Substitutions in a minibinder against a bacterial ArsR-type domain

The target is a bacterial HTH arsR-type domain-containing protein.

Target sequence: MPHYNLPHNHGQKMASVLEKMPTGEDFQSVAEIFSGLGDSSRLRILWLLCHCEECTYNIAAAFGMSNPAASHHLRILKNSGLITSRRSGKEVYYTLADTPEARLLHKAVDSLFHITCPKE

Starting binder: SPAEQKRGAMRIIKDLQEGLEKNIAEAKRRLASGLASDDTVAMLERHLVVYEDILADTKAVRAAN

Folding the sequences together gives this model.
């Protein structure tokens, strides 16, 4: 598993989450079922935020996207009610919303990636 | 707004339901064809169990709104 060197060190569990990151092929397969998200980059961000809380900079680094691109996806997910944010110091942190809709999507994400990667 | 966020979430859930229904129909079609290998049949049956479970949950969330 690649070891990620994140731009911000928050003493966070993101590194351990990323060690379990699905393959790009798995993301593509599940993205076909989640067509309403619009693209697989948004699904990648949703997958991450089902398992941890992170700032824009670390999200962008984890998936190799620019900070404006990550911000765009986060805005769309937040406007759709799937994620929320909180300020802590100079950082804004995002996480999955605590709603029945977001909990459904979390279960769906976990279940669908489980069947695309049966060794886990 | 909260109302707009709720509508956005429900649209994504509606699209998830449609994606699941399409994949369920395709898996059932492949099983009915009789052409799939034993390994593929086992895979499709595992996928159907998961798809149907998520679909039931999806319908319950939609019905609650």
């Amino acid at each position: 598993m690649p070891h990620y060197n994140l731009p911000h060190n928050h003493g966070q569990k993101m590194a351990s989450v990323l060690e379990k990151m699905p393959t790009g092929e798995d993301f593509q397969s599940v993205a076909e079922i989640f067509s309403g998200l619009g693209d697989s980059s948004r699904l990648r961000i949703l997958w991450l935020l089902c398992h941890c809380e992170e700032c824009t900079y670390n999200i962008a680094a984890a998936f190799g996207m620019s900070n404006p691109a990550a911000s765009h996806h986060l805005r769309i997910l937040k406007n759709s009610g799937l994620i929320t944010s909180r300020r802590s110091g100079k950082e804004v942190y995002y996480t999955l919303a605590d709603t029945p809709e977001a909990r459904l999507l979390h279960k769906a994400v976990d279940s669908l990636f489980h069947i695309t990667c049966p060794k886990e | 707004s909260p109302a707009e966020q709720k509508r956005g979430a429900m649209r994504i859930i509606k699209d998830l339901q449609e994606g699941l229904e399409k994949n369920i129909a395709e898996a059932k079609r492949r099983l009915a064809s009789g052409l799939a290998s034993d390994d593929t049949v086992a895979m499709l049956e595992r996928h159907l169990v998961v798809y149907e479970d998520i679909l039931a949950d999806t319908k319950a969330v939609r019905a609650a709104n």

All structures and binding outcomes here come from prediction, not measurement.

The first variant is Q5F/M10A/I12E/I13W, in the binder's first helix. Q5 hydrogen-bonds to the backbone of target K78, M10 rests on target E101, I12 on target L37 and L82, and I13 on target E101 and L104. With these substitutions, the binder may well bind far less avidly. No reliable pose emerges. A charge against two leucines, a bulky tryptophan and a lost hydrogen bond are all plausible causes.

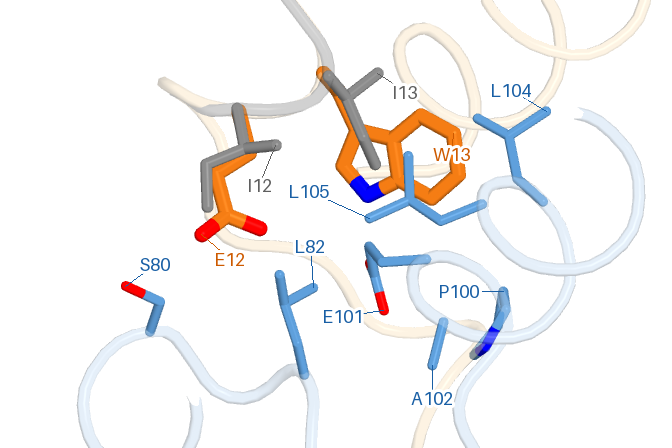
I12E and I13W laid onto the starting pose near target L82, E101 and L104, with old side chains gray, new ones orange and target residues blue. Only one of the repeated predictions is pictured each time, with dashes for its possible hydrogen bonds; the discussion ignores those that don't recur across predictions.

Next is G8K/T58A. G8 only grazes target S80, and T58, in the second helix, lies against target L104. If this pair is introduced, binding is predicted to improve. K8 now rests on S80, while A58 just brushes L104. Lysine supplies a side chain where there was none, and both new residues favor helices, so either could help. This becomes the current lead.

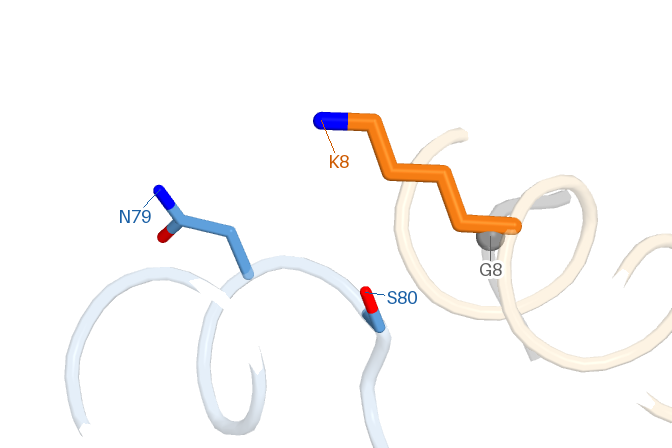
G8K beside target N79 and S80.

K8Q/I12R alters the binder's contacts with target S80 and with target L37 and L82, respectively. It seems to diminish predicted affinity sharply. Q8 keeps the S80 contact, but R12 only skims both leucines and their neighbors. Losing snug hydrophobic packing at position 12 is the likelier cause.

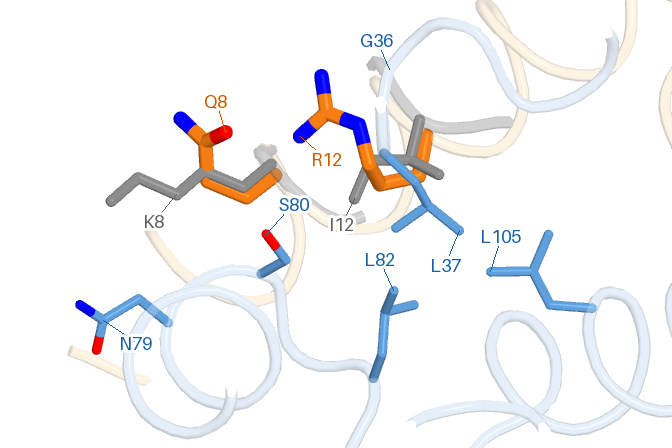
I12R and K8Q near target L37, S80 and L82.

In L16Y/D53Q, the old leucine touches target I33 and F34, and the aspartate forms a salt bridge with target K107. With both substitutions in place, predicted binding is much weaker than for the current lead, and the complex cannot be modeled with confidence. Tyrosine may bring its hydroxyl into a nonpolar patch, and glutamine lacks the charge to pair with K107.

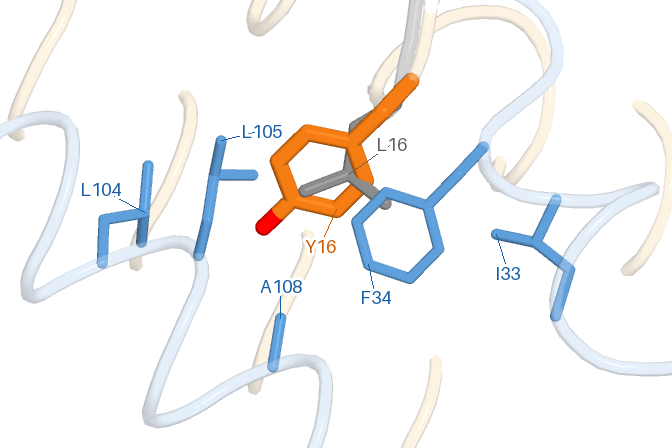
L16Y near target I33, F34 and L104.

I13V/D15G/N23H/R30E changes the first helix. I13 contacts target E101 and L104, D15 target G36 and N23 target I33, while R30 has no lasting contact. What is modeled here appears to enhance binding. V13 and H23 keep the same partners, G15 lightly touches target I33, S35 and G36, and E30 stays clear. Binder L16 gains L104 and binder V61 gains E101. Smaller side chains may let the helices settle closer, though no single substitution can be credited. All four carry forward in the current lead.

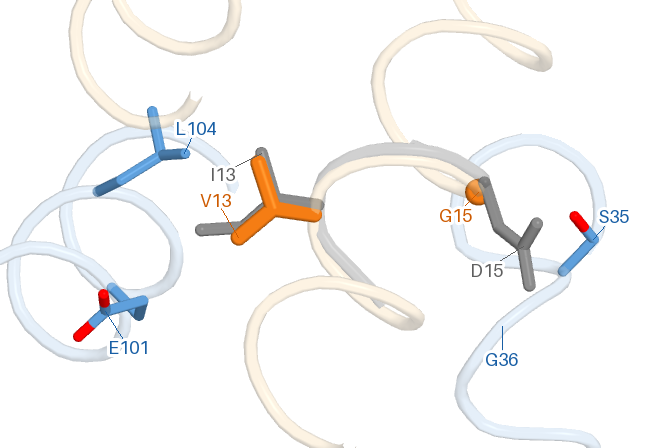
I13V and D15G near target S35, G36, E101 and L104.

Q5L/V13M/D57G/V61I replaces Q5, which bonds to the target's K78 backbone, D57, which pairs with target K107, and two valines that both touch target E101 and L104. The variant shows greatly reduced predicted binding and has no dependable pose. It gives up two polar interactions, enlarges both valines and puts glycine in a helix, any of which could be costly.

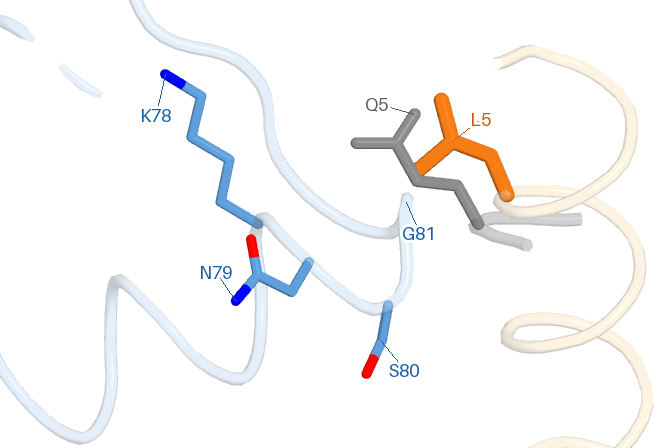
Q5L laid onto the current lead's pose near target K78 and G81.

In K28E/I54L, K28 makes no stable target contact, and I54 sits against target A108, S111 and L112. With this pair, the binder may well bind about as before. E28 stays off the interface, L54 keeps all three partners and adds target K107, and binder L16 reaches A108. A similarly sized aliphatic residue apparently serves equally well at 54. The current lead stays.

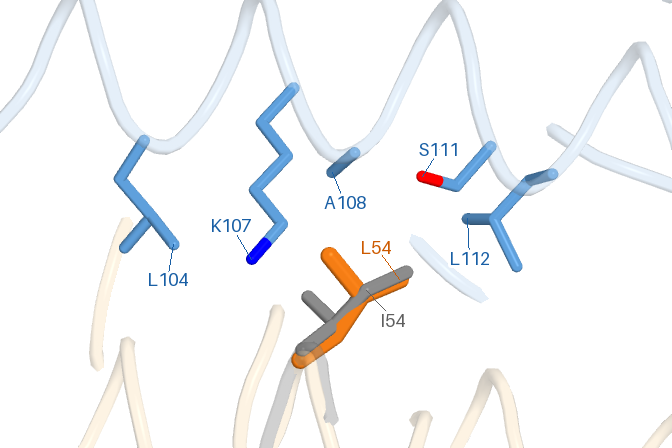
I54L among target K107, A108, S111 and L112.

K6Q/H23W replaces a lysine that lies along target E101 and forms a salt bridge with it, and a histidine touching target I33. If these are introduced, binding is expected to weaken greatly. Q6 manages only a hydrogen bond to E101, and W23 has no sustained target contact. Both the lost charge pair and the lost I33 contact could contribute.

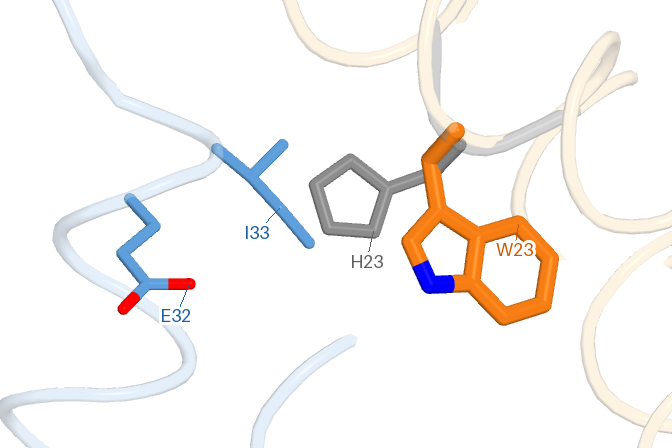
H23W near target E32 and I33.

Next comes M10Q/I12L/A58R/V61T. M10 touches target E101, I12 target L37 and L82, A58 target L104, and V61 both E101 and L104. The combination seems to diminish modeled affinity severely, leaving no trustworthy pose. Arginine may crowd L104, and glutamine and threonine make two nonpolar contacts more polar. The effect of the milder I12L cannot be separated out.

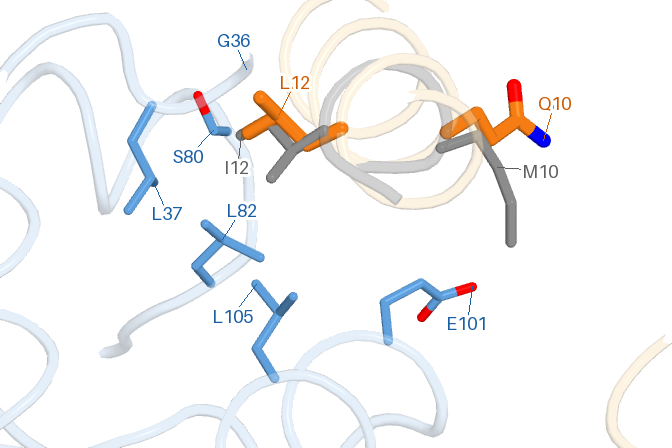
I12L and M10Q laid onto the current lead's pose near target L37, L82 and E101.

In A9Y/I12Q/L20W/A58I, A9 touches target E101 and shares a backbone-to-backbone hydrogen bond with target S80. I12 meets target L37 and L82, L20 target I33, and A58 target L104. With these substitutions in place, predicted binding is far weaker than for the current lead, and the binder's placement is uncertain. A backbone hydrogen bond requires a close approach, which tyrosine could block. Added bulk at 20 and 58 and polarity at 12 may also hurt.

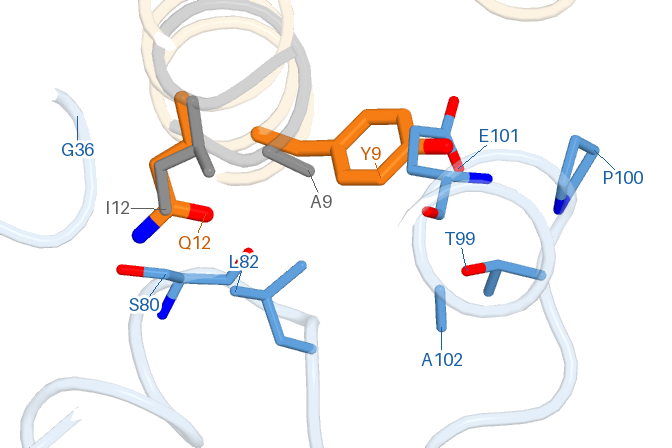
A9Y and I12Q laid onto the current lead's pose near target S80, L82 and E101.

Q5D/I12L/L20Q/I54L alters the hydrogen bond to target K78 and the contacts with target L37 and L82, with I33, and with A108, S111 and L112, respectively. The modeled changes appear to impair binding heavily, and no convincing pose results. I54L was tolerated earlier, so suspicion falls on the others. Aspartate cannot donate a hydrogen bond as glutamine can, Q20 is a polar partner for I33, and leucine may be the wrong shape at 12.

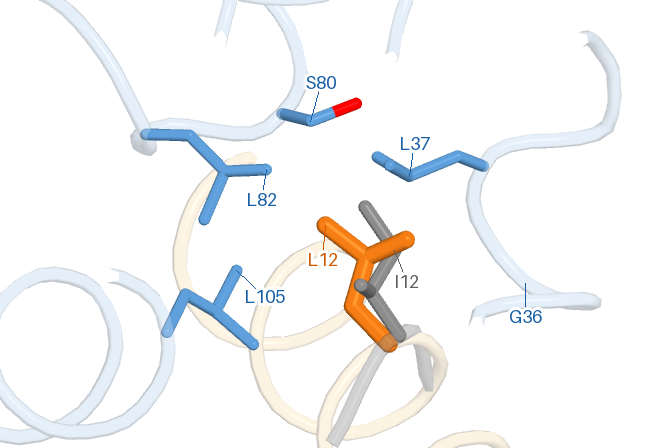
I12L laid onto the current lead's pose near target L37 and L82.

K8Y/V50N replaces the lysine on target S80 and a valine touching target S111 and I115. This variant shows reduced predicted binding. Y8 still meets S80 and binder D57 lies closer against target K107, but N50 retains only I115. Asparagine probably suits this partly nonpolar site and the helix poorly, although Y8 may share the cost.

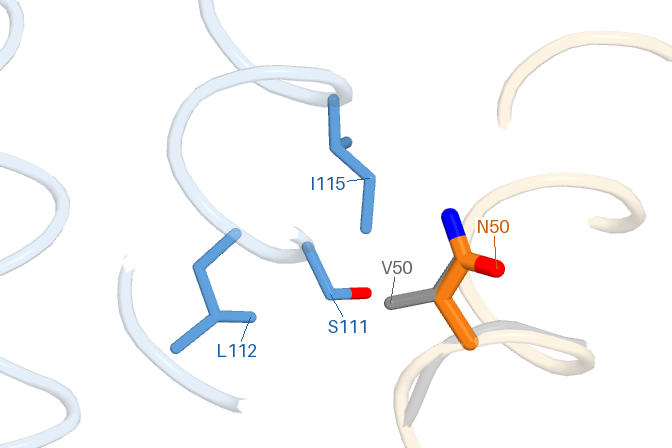
V50N near target S111, L112 and I115.

In L16M/V50L/D53N/I54F, L16 contacts target F34 and L104, V50 target S111 and I115, D53 target K107, and I54 target A108, S111 and L112. With these substitutions, the binder may well bind much less avidly. M16 trades its partners for A108, N53 loses the salt bridge, L50 adds L112, and F54 exchanges L112 for K107. Binder Y51 also loses I115, and binder V61 loses target E101. Larger side chains may displace the second helix just as one of its charge pairs disappears.

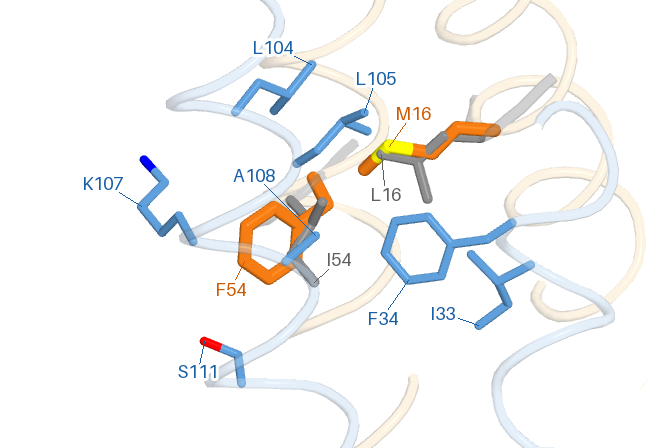
I54F and L16M near target F34, L104, K107 and A108.

K8R/M10L/L16K/Y51H changes the residues touching target S80, E101, the F34 and L104 pair, and the I33, L112 and I115 cluster, respectively. If it is introduced, predicted binding will weaken drastically. The model finds no credible pose. A charge at 16 among hydrophobic residues is a likely liability, and histidine offers less nonpolar surface than tyrosine.

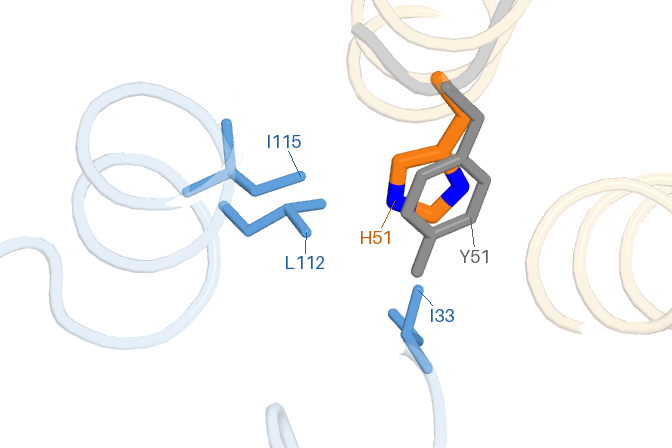
Y51H laid onto the current lead's pose near target I33, L112 and I115.

In K8E/M10I/L16F/V50M, K8 touches target S80, M10 target E101, L16 target F34 and L104, and V50 target S111 and I115. The set seems to diminish predicted affinity. E8 and I10 keep their partners. F16 loses L104 but spreads across target I33, F34, L105, A108 and L112, while M50 swaps I115 for L112. Binder V61 gains target P100, but binder Y51 loses I33 and I115. The bulkier residues may gain contacts at the expense of Y51, and the charge reversal at 8 could also matter.

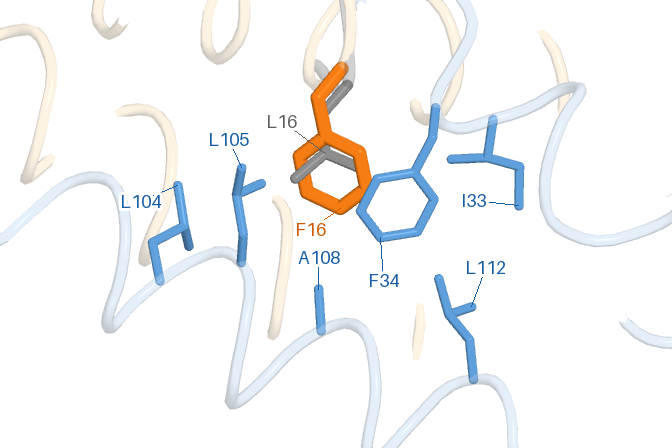
L16F among target I33, F34, L105, A108 and L112.

A9S/V13F replaces the alanine beside target S80 and E101 and the valine against target E101 and L104. With both in place, binding is predicted to be far weaker than for the current lead, with no well-defined pose. Phenylalanine is probably too large, in keeping with the variants carrying tryptophan or methionine at 13, though serine may also contribute.

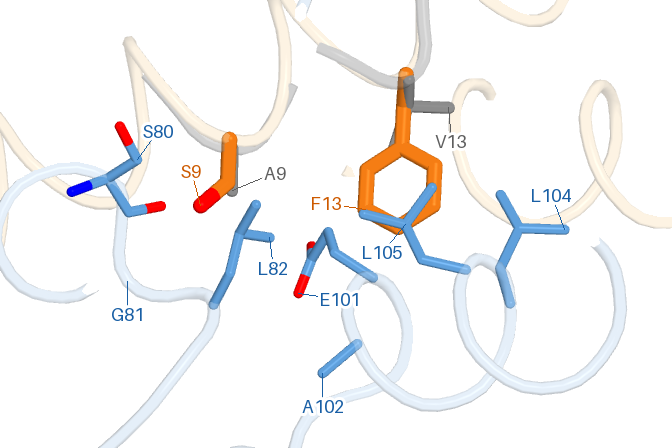
V13F and A9S laid onto the current lead's pose near target S80, E101 and L104.

The best design overall is the current lead, G8K/I13V/D15G/N23H/R30E/T58A relative to the start. It is predicted to bind better than the starting binder, with a confidently modeled interface.

Final binder: SPAEQKRKAMRIVKGLQEGLEKHIAEAKRELASGLASDDTVAMLERHLVVYEDILADAKAVRAAN

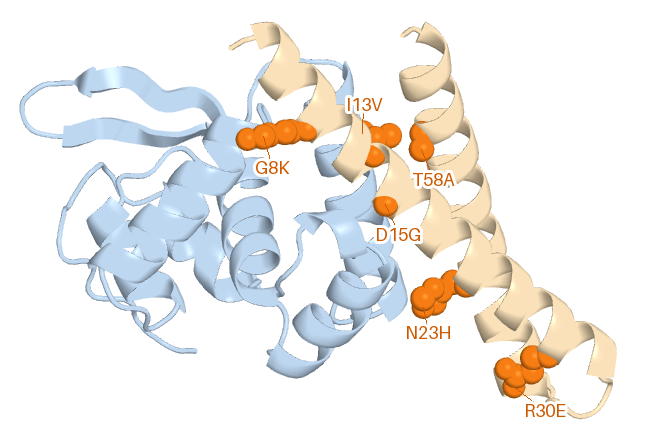
The final complex, with the target pale blue, the binder pale orange and side chains that differ from the start as orange spheres.

Although every variant combines substitutions, the predictions favor a consistent pattern of compact hydrophobic side chains at the binder's center. These are isoleucine at 12 for target L37 and L82, leucine at 16 for target F34 and L104, leucine at 20 for target I33, and isoleucine or leucine at 54 for target A108 and L112. Binder V50 and Y51 cover target I115, and binder M10 rests on target E101. Positions 9, 13, 58 and 61 fare best with alanine or valine.

Around this core, the predictions favor keeping binder Q5 for the target's K78 backbone, K6 for target E101, K8 for target S80, H23 for target I33, and D53 and D57 for target K107. They disfavor charged or polar residues at 12, 16 and 20, added bulk at 9, 13, 50 and 58, and removal of the salt bridges.